Mutating an antibody Fv against a PemK-like protein

Target, a PemK-like protein from Paenibacillus sp. GM2FR: MIVHMFYYGIRYIVFFKKILMRLEESDMMENIKENINVGEIWFADLGKKEGSVQSGRRPVIVMFNHDYSPLIGIVPLTSKVKKKFPVHVDFFTYEGLKEDSTALVEQITTLHYSNFKFKITEVTPKKMNLLKKAYLIHTGIEIPPELL

Starting Fv: VH: EVQLQQSGPELVQPGASVKISCKTSGYTFTDYSLHWVKQSHGKSLEWIGGIHPDDGETSYKQSFKDKATLTVDKSSSTAYMELNSLTSEDSAVYYCATGSLDYWGQGTLVTVSA VL: DILLTQSPAILSVSPGERVSFSCRASQSISQVLHWFQQRINGSPRLLIEYADQLESGIPSRFSGSGSGTDFTLTINSVESEDIADYYCQQTAGSQLTFGSGTKLEIK

Co-folded model of the target and the binder:
């Protein structure tokens, strides 16, 4: 009986260690994704795209990062555009970018966390509010006064 | 071709003010920020601040907030920097540069007489 | 403020030698570090952005590397036209800062 109880105790320890290993591996993968926060600007690889869709390696603004998905919501940044629209938000080098850029909110999309290379900077609260307003304009949602 | 042409050398007395100009051409002035950089003789480059010409929004290095004032004139595509209350420590070459720091003016030497 | 420390202050090398410039940041700045060249009586010139992206028109003998706090600019085979001061610069913080500079001399 004592040997039998000791044997089952060892099996629980081994089983518990295996569970802890799986949890640790899951935490490491979530930690990579959890290092990408809303309001950050990252250098990322959007891959090959068609036409005027922003493509290749470029800065992106993180708009959302939900716990339930490996996909990160992003708005691409590009060099200054010749004609500016209400869905565009300008960014300047003194806000942490290497060059003056335009955020193309109309091109909001998702990107897998593995395509993020390194963090560049963070948007200011002022710029984040402008991005949110541009998104509402893009989608045609009227802004309730309490959200202003 | 992008060009930034700065005003000429200034020799000034301590306590005075100086206003340096940076006339731009070859690009749309209001589309890009413009930066000012100080370089004392034999010393490193020091960022002073930047201005966006379209709305006049500025950002300054903390040590220059009470020293420098950045302005623009959209009609002449010209940026200005005014330095006040000059001391010998303000003697330097001052550069203007485009927002990516890829195009620079020729520099303006400011000498505060000892 | 994010401080950038460059070392050494002076590098003296022979033509054709490989040379490396060091820049250390006071806190992690990811890869948000840029390199400039300034020749005597010249304005600064952008060489490399984001630690390792060579600017258009810059000779391929220039390269950059690093992330976090330690960054290196390398010239694989130094030429006489490379006599200049070299500065690192960061844009990760809310205020831009430059390193102290490294002077390159050719023997």
């Amino acid at each position: 009986m004592i040997v039998h109880m000791f044997y089952y105790g060892i099996r629980y320890i081994v089983f518990f260690k295996k569970i802890l290993m799986r949890l640790e591996e899951s935490d490491m993968m979530e930690n990579i994704k959890e290092n990408i926060n809303v309001g950050e600007i990252w250098f990322a690889d959007l891959g090959k795209k068609e036409g005027s869709v922003q493509s290749g390696r470029r800065p992106v603004i993180v708009m959302f990062n939900h716990d339930y998905s490996p996909l990160i919501g992003i708005v691409p940044l590009t060099s200054k555009v010749k004609k500016k629209f209400p869905v565009h938000v300008d960014f300047f080098t003194y806000e942490g970018l290497k060059e003056d850029s335009t955020a193309l909110v109309e091109q909001i999309t998702t990107l897998h966390y593995s395509n993020f290379k390194f963090k560049i900077t963070e948007v200011t609260p002022k710029k984040m509010n402008l991005l949110k307003k541009a998104y509402l304009i893009h989608t045609g949602i009227e802004i309730p006064p309490e959200l202003l | 071709e992008v060009q930034l042409q700065q005003s000429g050398p200034e020799l000034v007395q301590p306590g005075a003010s100086v206003k340096i100009s940076c006339k731009t051409s070859g690009y749309t002035f209001t589309d890009y920020s413009l930066h000012w950089v100080k370089q004392s003789h034999g010393k490193s480059l020091e960022w002073i601040g930047g201005i966006h010409p379209d709305d006049g929004e500025t950002s300054y290095k903390q040590s220059f907030k009470d020293k420098a004032t950045l302005t623009v004139d959209k009609s002449s595509s010209t940026a200005y920097m005014e330095l006040n209350s000059l001391t010998s420590e303000d003697s330097a070459v001052y550069y203007c540069a485009t927002g990516s720091l890829d195009y620079w003016g020729q520099g303006t030497l400011v000498t505060v007489s000892a | 403020d994010i401080l950038l420390t460059q070392s050494p202050a002076i590098l003296s090398v022979s033509p054709g030698e490989r040379v490396s410039f060091s820049c250390r940041a006071s806190q992690s700045i990811s890869q948000v570090l840029h390199w400039f060249q300034q020749r005597i009586n010249g304005s600064p010139r952008l060489l490399i952005e984001y630690a390792d992206q060579l600017e258009s028109g810059i000779p391929s003998r220039f390269s950059g590397s690093g992330s976090g706090t330690d960054f290196t600019l390398t010239i694989n085979s130094v030429e006489s036209e490379d006599i200049a001061d070299y500065y690192c610069q960061q844009t990760a913080g809310s205020q831009l800062t430059f390193g102290s500079g490294t002077k390159l001399e050719i023997k």

The starting site centered on target Phe92, Thr93 and Tyr94. VH covered these and reached target Lys80, Asp100 and Lys126, while VL lay against target Lys98 and the strand from Phe118 to Ile120. Numbering is sequential along each chain. All structures and binding outcomes were computed, not measured.

1. Predicted binding after VL Ser30Tyr and His34Asp was much weaker. In CDR-L1, Ser30 had hydrogen-bonded to the target Lys119 backbone, and His34 had rested against target Lys98. Aspartate might have paired with that lysine, but the variant had no reliable pose to inspect. The starting Fv remained the parent sequence.

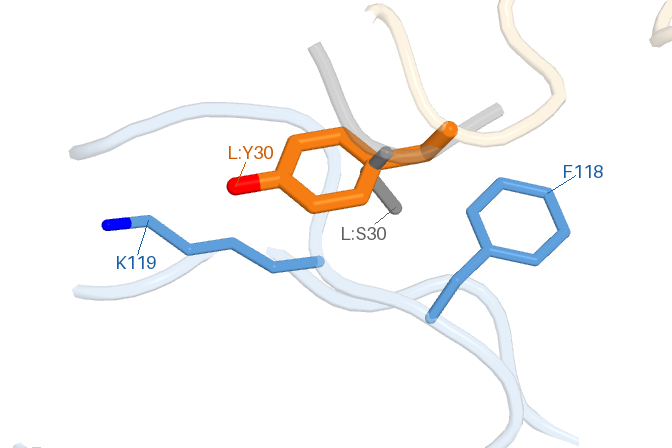
VL Ser30Tyr near target Phe118 and Lys119, with the old side chain gray, the new one orange and target residues blue. Here and below, any dashes link polar atoms that lie close in one sampled model; some don't hold up in repeat predictions, and the text doesn't count them.

2. VH Glu57Asp and VL Gln31Pro, placed in the parent sequence, shifted predicted binding favorably. In CDR-H2, Glu57 had formed a salt bridge with target Lys126. In a shifted pose, the shorter Asp57 paired with target Lys126 and Lys127, lay against Phe92 and hydrogen-bonded to Tyr94, despite approaching the like-charged Glu95. Pro31 kept the glutamine's contact with target Phe118 and added the nonpolar Ile19 and Leu23. Either mutation could have driven the gain, and both were kept.

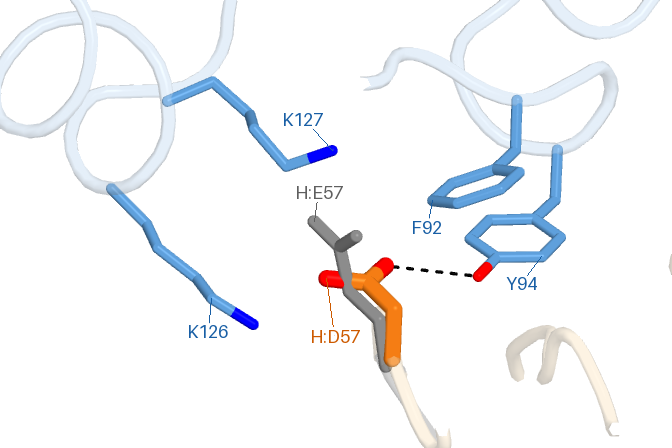
VH Glu57Asp with target Phe92, Tyr94, Lys126 and Lys127, the old binder laid onto the new pose.

3. With VH Ser33Asn and Asp57Trp, the Fv was predicted to bind far more loosely. Ser33 in CDR-H1 had touched target Tyr94 and hydrogen-bonded to Asp100. No dependable pose emerged, but larger side chains may have crowded both positions, and tryptophan removed the charge that had paired with the target lysines. Neither mutation was kept.

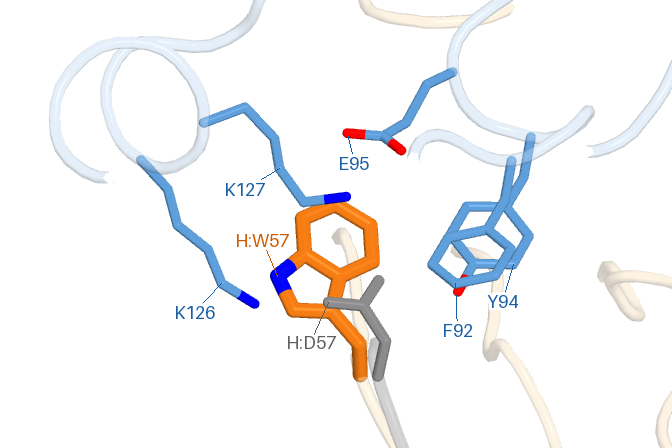
VH Asp57Trp overlaid on the earlier pose, near target Phe92, Tyr94, Glu95, Lys126 and Lys127.

4. For VH Gly50Asn, Asp55Glu and Thr58Val, the prediction was a large loss of affinity. In CDR-H2, Gly50 had grazed target Tyr94, Asp55 had paired with target Lys84, and the Thr58 backbone had hydrogen-bonded to target Lys126. Adding a side chain beside Tyr94 may have obstructed it, though the pose was too uncertain to tell. The parent sequence stood.

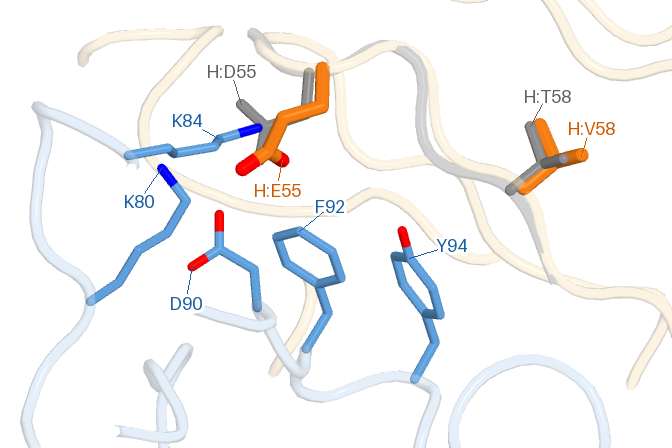
VH Asp55Glu and Thr58Val overlaid on the earlier pose, near target Lys80, Lys84, Asp90, Phe92 and Tyr94.

5. Given VH Tyr32Pro and VL Tyr50Arg, the variant was expected to fall far short of the parent sequence in binding. VH position 32 only brushed target Asp100, before and after. Tyr50 in CDR-L2 had lain against target Phe15, Phe16 and Ile19, whereas Arg50 lost those contacts and sat near target Lys98. Trading nonpolar packing for charge repulsion plausibly contributed, and both mutations were dropped.

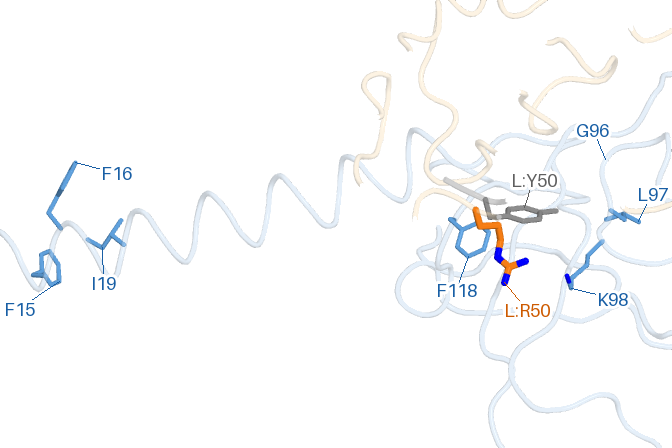
VL Tyr50Arg with target Phe15, Phe16, Ile19, Lys98 and Phe118.

6. Modelled binding after VH Asp54Gly and Thr58Ser was stronger. Asp54 had only skirted target Lys80, and Gly54 made no lasting contact. Ser58 lightly touched target Tyr94 but lacked the threonine's backbone hydrogen bond to Lys126. The contacts did not explain the gain, although smaller residues may have eased the CDR-H2 conformation. This variant became the parent sequence.

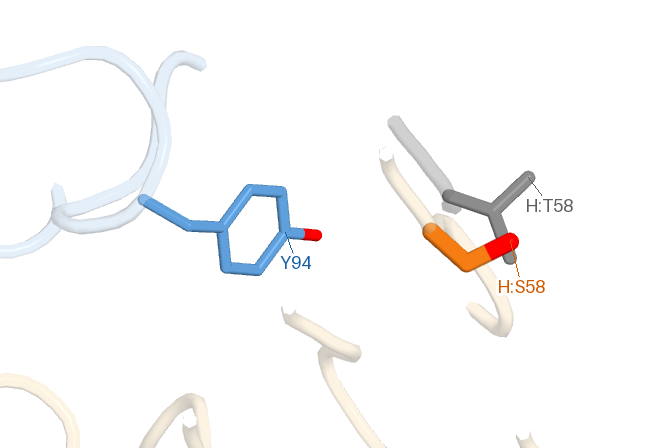
VH Thr58Ser beside target Tyr94.

7. VH Asp57Glu with VL Pro31Gln and Ala92Ser moved predicted binding sharply in the unfavorable direction. The first two restored starting residues, and the pose shifted, recovering some starting contacts. Glu57 paired with target Lys126 but lost the aspartate's hold on Phe92 and Tyr94. Gln31 still met target Phe118, and Ser92, like the alanine, only grazed the target. The result supported the value of Asp57 and Pro31 as a pair, and the parent sequence was retained.

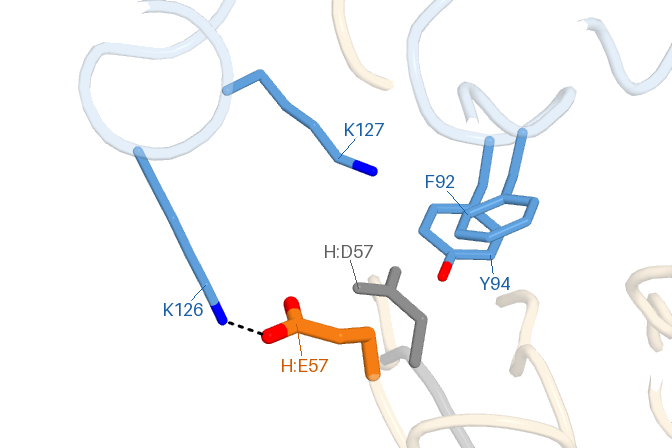
VH Asp57Glu with target Phe92, Tyr94, Lys126 and Lys127.

8. Once VL Glu55Ala, Ala92Ser and Gln95Pro were introduced, the Fv was predicted to bind more tightly. In CDR-L3, Ser92 made a backbone hydrogen bond to target Thr121, while VL Gly93 lost one. Positions 55 and 95 had no persistent target contact before or after, so any effect was probably indirect, such as proline stiffening the loop. Ala92Ser had also appeared in variant 7 and could not be credited alone. All three were carried forward.

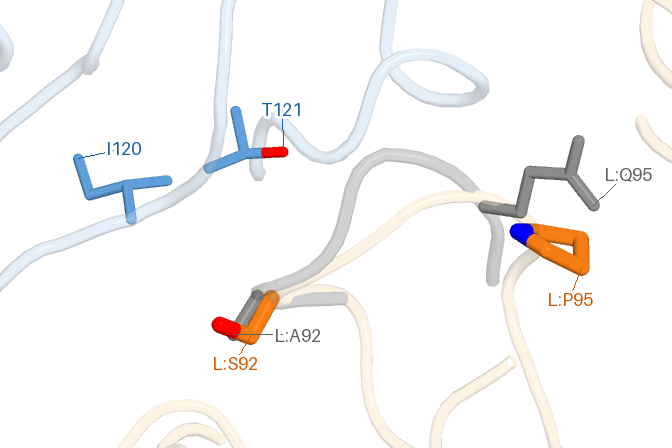
VL Ala92Ser and Gln95Pro with target Ile120 and Thr121.

9. The computed outcome for VL Thr91Ile and Ser92Ala was a loss of affinity. Ile91 sat against target Gly96 as threonine had, and Ala92 kept the backbone bond to target Thr121, which therefore did not require serine. However, the pose shifted, and VH Asp31 and Asp55 lost their salt bridges to target Lys82 and Lys80. The bulkier isoleucine may have displaced the Fv. The parent sequence was unchanged.

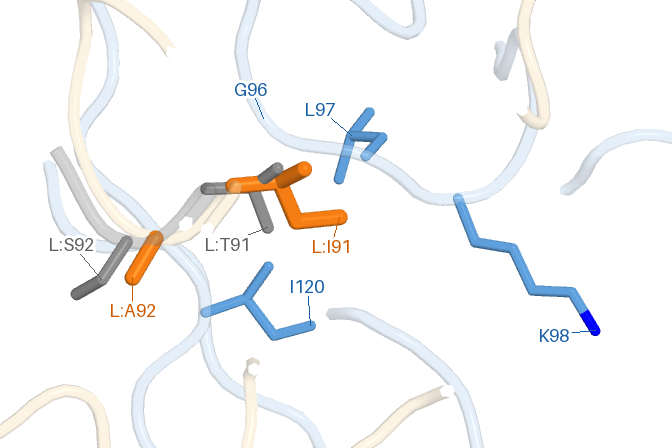
VL Thr91Ile and Ser92Ala with target Gly96, Leu97, Lys98 and Ile120.

10. Given VH Asp55Tyr and VL Ser30Asp, the variant was expected to bind less well than the parent sequence. Tyr55 exchanged a salt bridge with target Lys80 for packing, escaped repulsion from Asp90 and hydrogen-bonded to Lys84. Asp30 paired with target Arg22, where serine had merely brushed Phe118. These gains apparently did not offset the losses, which included CDR-H1 bonds to target Lys82, Thr93 and Asp100. Neither mutation was kept.

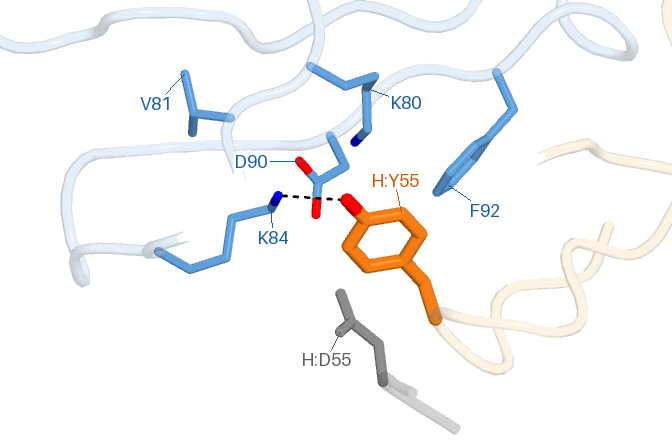
VH Asp55Tyr with target Lys80, Lys84, Asp90 and Phe92.

11. Predicted binding after VH Leu34Tyr and His52Gln was far weaker. Leu34 had scarcely reached target Tyr94, whereas His52 had lain against target Lys80 and Phe92 and made a backbone hydrogen bond to Tyr94. Losing the flat ring may have hurt, or tyrosine may have disturbed the packing beneath CDR-H1. No credible pose settled the question, and both were discarded.

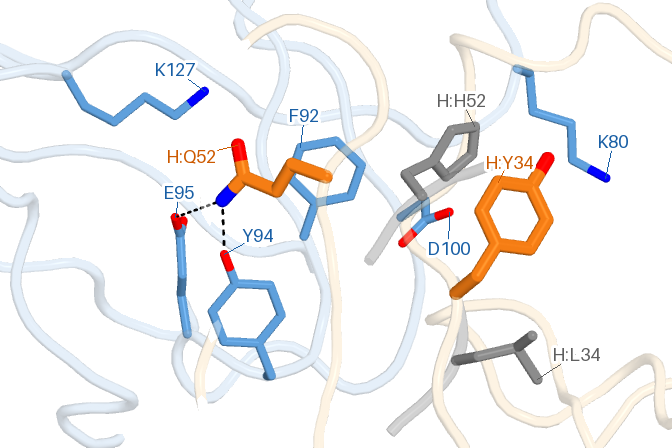
VH His52Gln and Leu34Tyr with target Lys80, Phe92, Tyr94 and Asp100.

12. VH His52Arg and VL Thr91Val, placed in the parent sequence, shifted predicted binding very unfavorably. The complex could not be placed reliably. Arginine put a long cation where histidine had met target Lys80, and valine removed a hydroxyl beside target Gly96. Either could have mattered, and the parent sequence stayed.

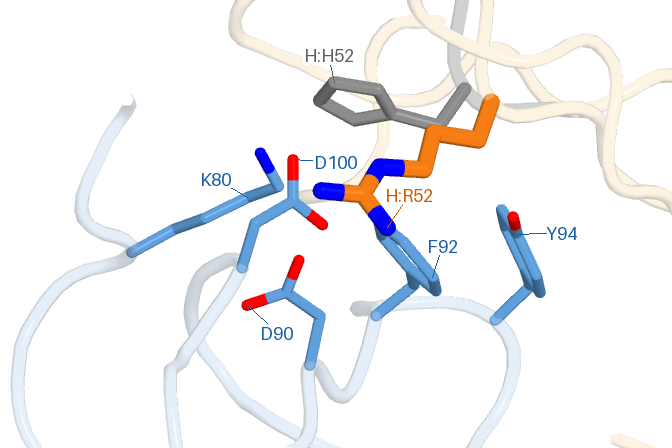
VH His52Arg overlaid on the earlier pose, near target Lys80, Asp90, Phe92, Tyr94 and Asp100.

13. With VH Ser33Ala, VH Gly99Asp and VL Thr91Leu, the Fv was predicted to bind much more loosely. Ser33 had hydrogen-bonded to target Thr93 and Asp100, and the backbone of Gly99 in CDR-H3 to Thr93. The pose was unresolved, but alanine lacked the hydroxyl, aspartate added charge near an acidic target loop, and leucine added bulk beside target Gly96. None was kept.

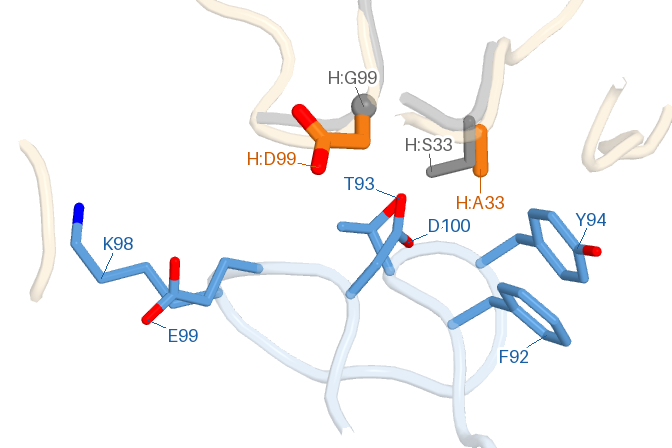
VH Ser33Ala and Gly99Asp overlaid on the earlier pose, near target Thr93, Tyr94, Lys98, Glu99 and Asp100.

14. For VH His35Arg, Ser58His and Ser59Thr, a large loss of affinity was predicted. All three original residues had bordered target Tyr94, Ser58 only lightly, and His35 had hydrogen-bonded to target Thr93. Each replacement was larger, which suggested crowding, although no trustworthy pose confirmed it. The parent sequence was retained.

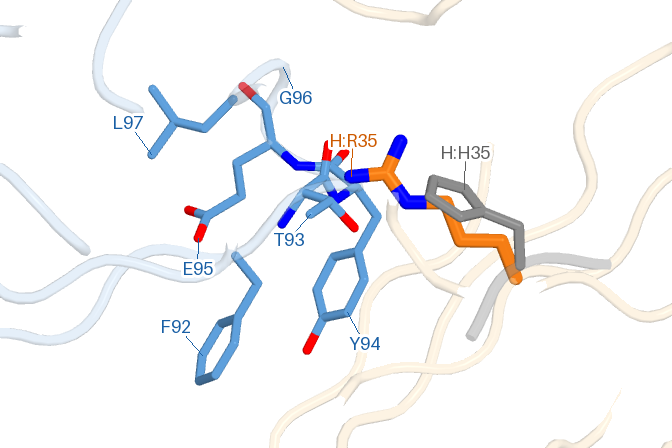
VH His35Arg overlaid on the earlier pose, near target Phe92, Thr93, Tyr94 and Gly96.

Variant 8 was the best overall, carrying VH Asp54Gly, Glu57Asp and Thr58Ser with VL Gln31Pro, Glu55Ala, Ala92Ser and Gln95Pro. Its predicted binding was far better than that of the starting Fv, with moderate confidence in the interface.

Final Fv: VH: EVQLQQSGPELVQPGASVKISCKTSGYTFTDYSLHWVKQSHGKSLEWIGGIHPGDGDSSYKQSFKDKATLTVDKSSSTAYMELNSLTSEDSAVYYCATGSLDYWGQGTLVTVSA VL: DILLTQSPAILSVSPGERVSFSCRASQSISPVLHWFQQRINGSPRLLIEYADQLASGIPSRFSGSGSGTDFTLTINSVESEDIADYYCQQTSGSPLTFGSGTKLEIK

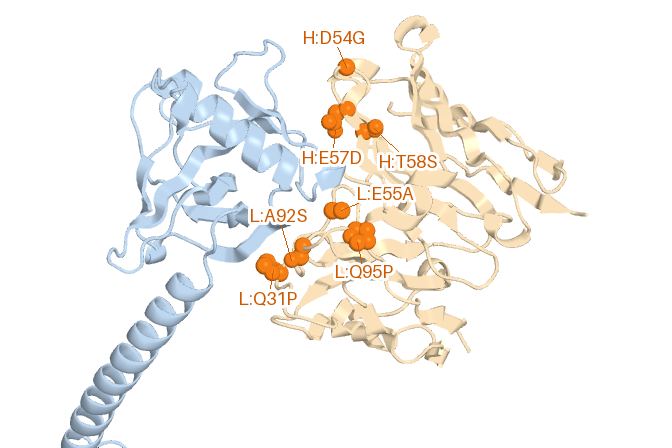
The final complex, with the target pale blue, the binder pale orange and side chains that differ from the start as orange spheres.

The predictions favored a close fit around target Phe92, Thr93 and Tyr94. VH supplied small Ser33, Gly99 and Ser59, histidines at 35 and 52, the Trp47 ring and a short acid at 57. Acids at VH 31, VH 55 and VL 49 met target Lys82, Lys80 and Lys98. VL Pro31, Val32 and Tyr50 provided nonpolar packing on target Phe118, with Val32 also reaching Ile120, while VL Thr91 sat beside target Gly96 and the VL 92 backbone bonded to target Thr121.

The predictions disfavored added bulk around target Tyr94, arginine near target Lys80 or Lys98, and purely nonpolar replacements for VL Thr91. Because every variant combined mutations, these preferences remained inferences at any single position.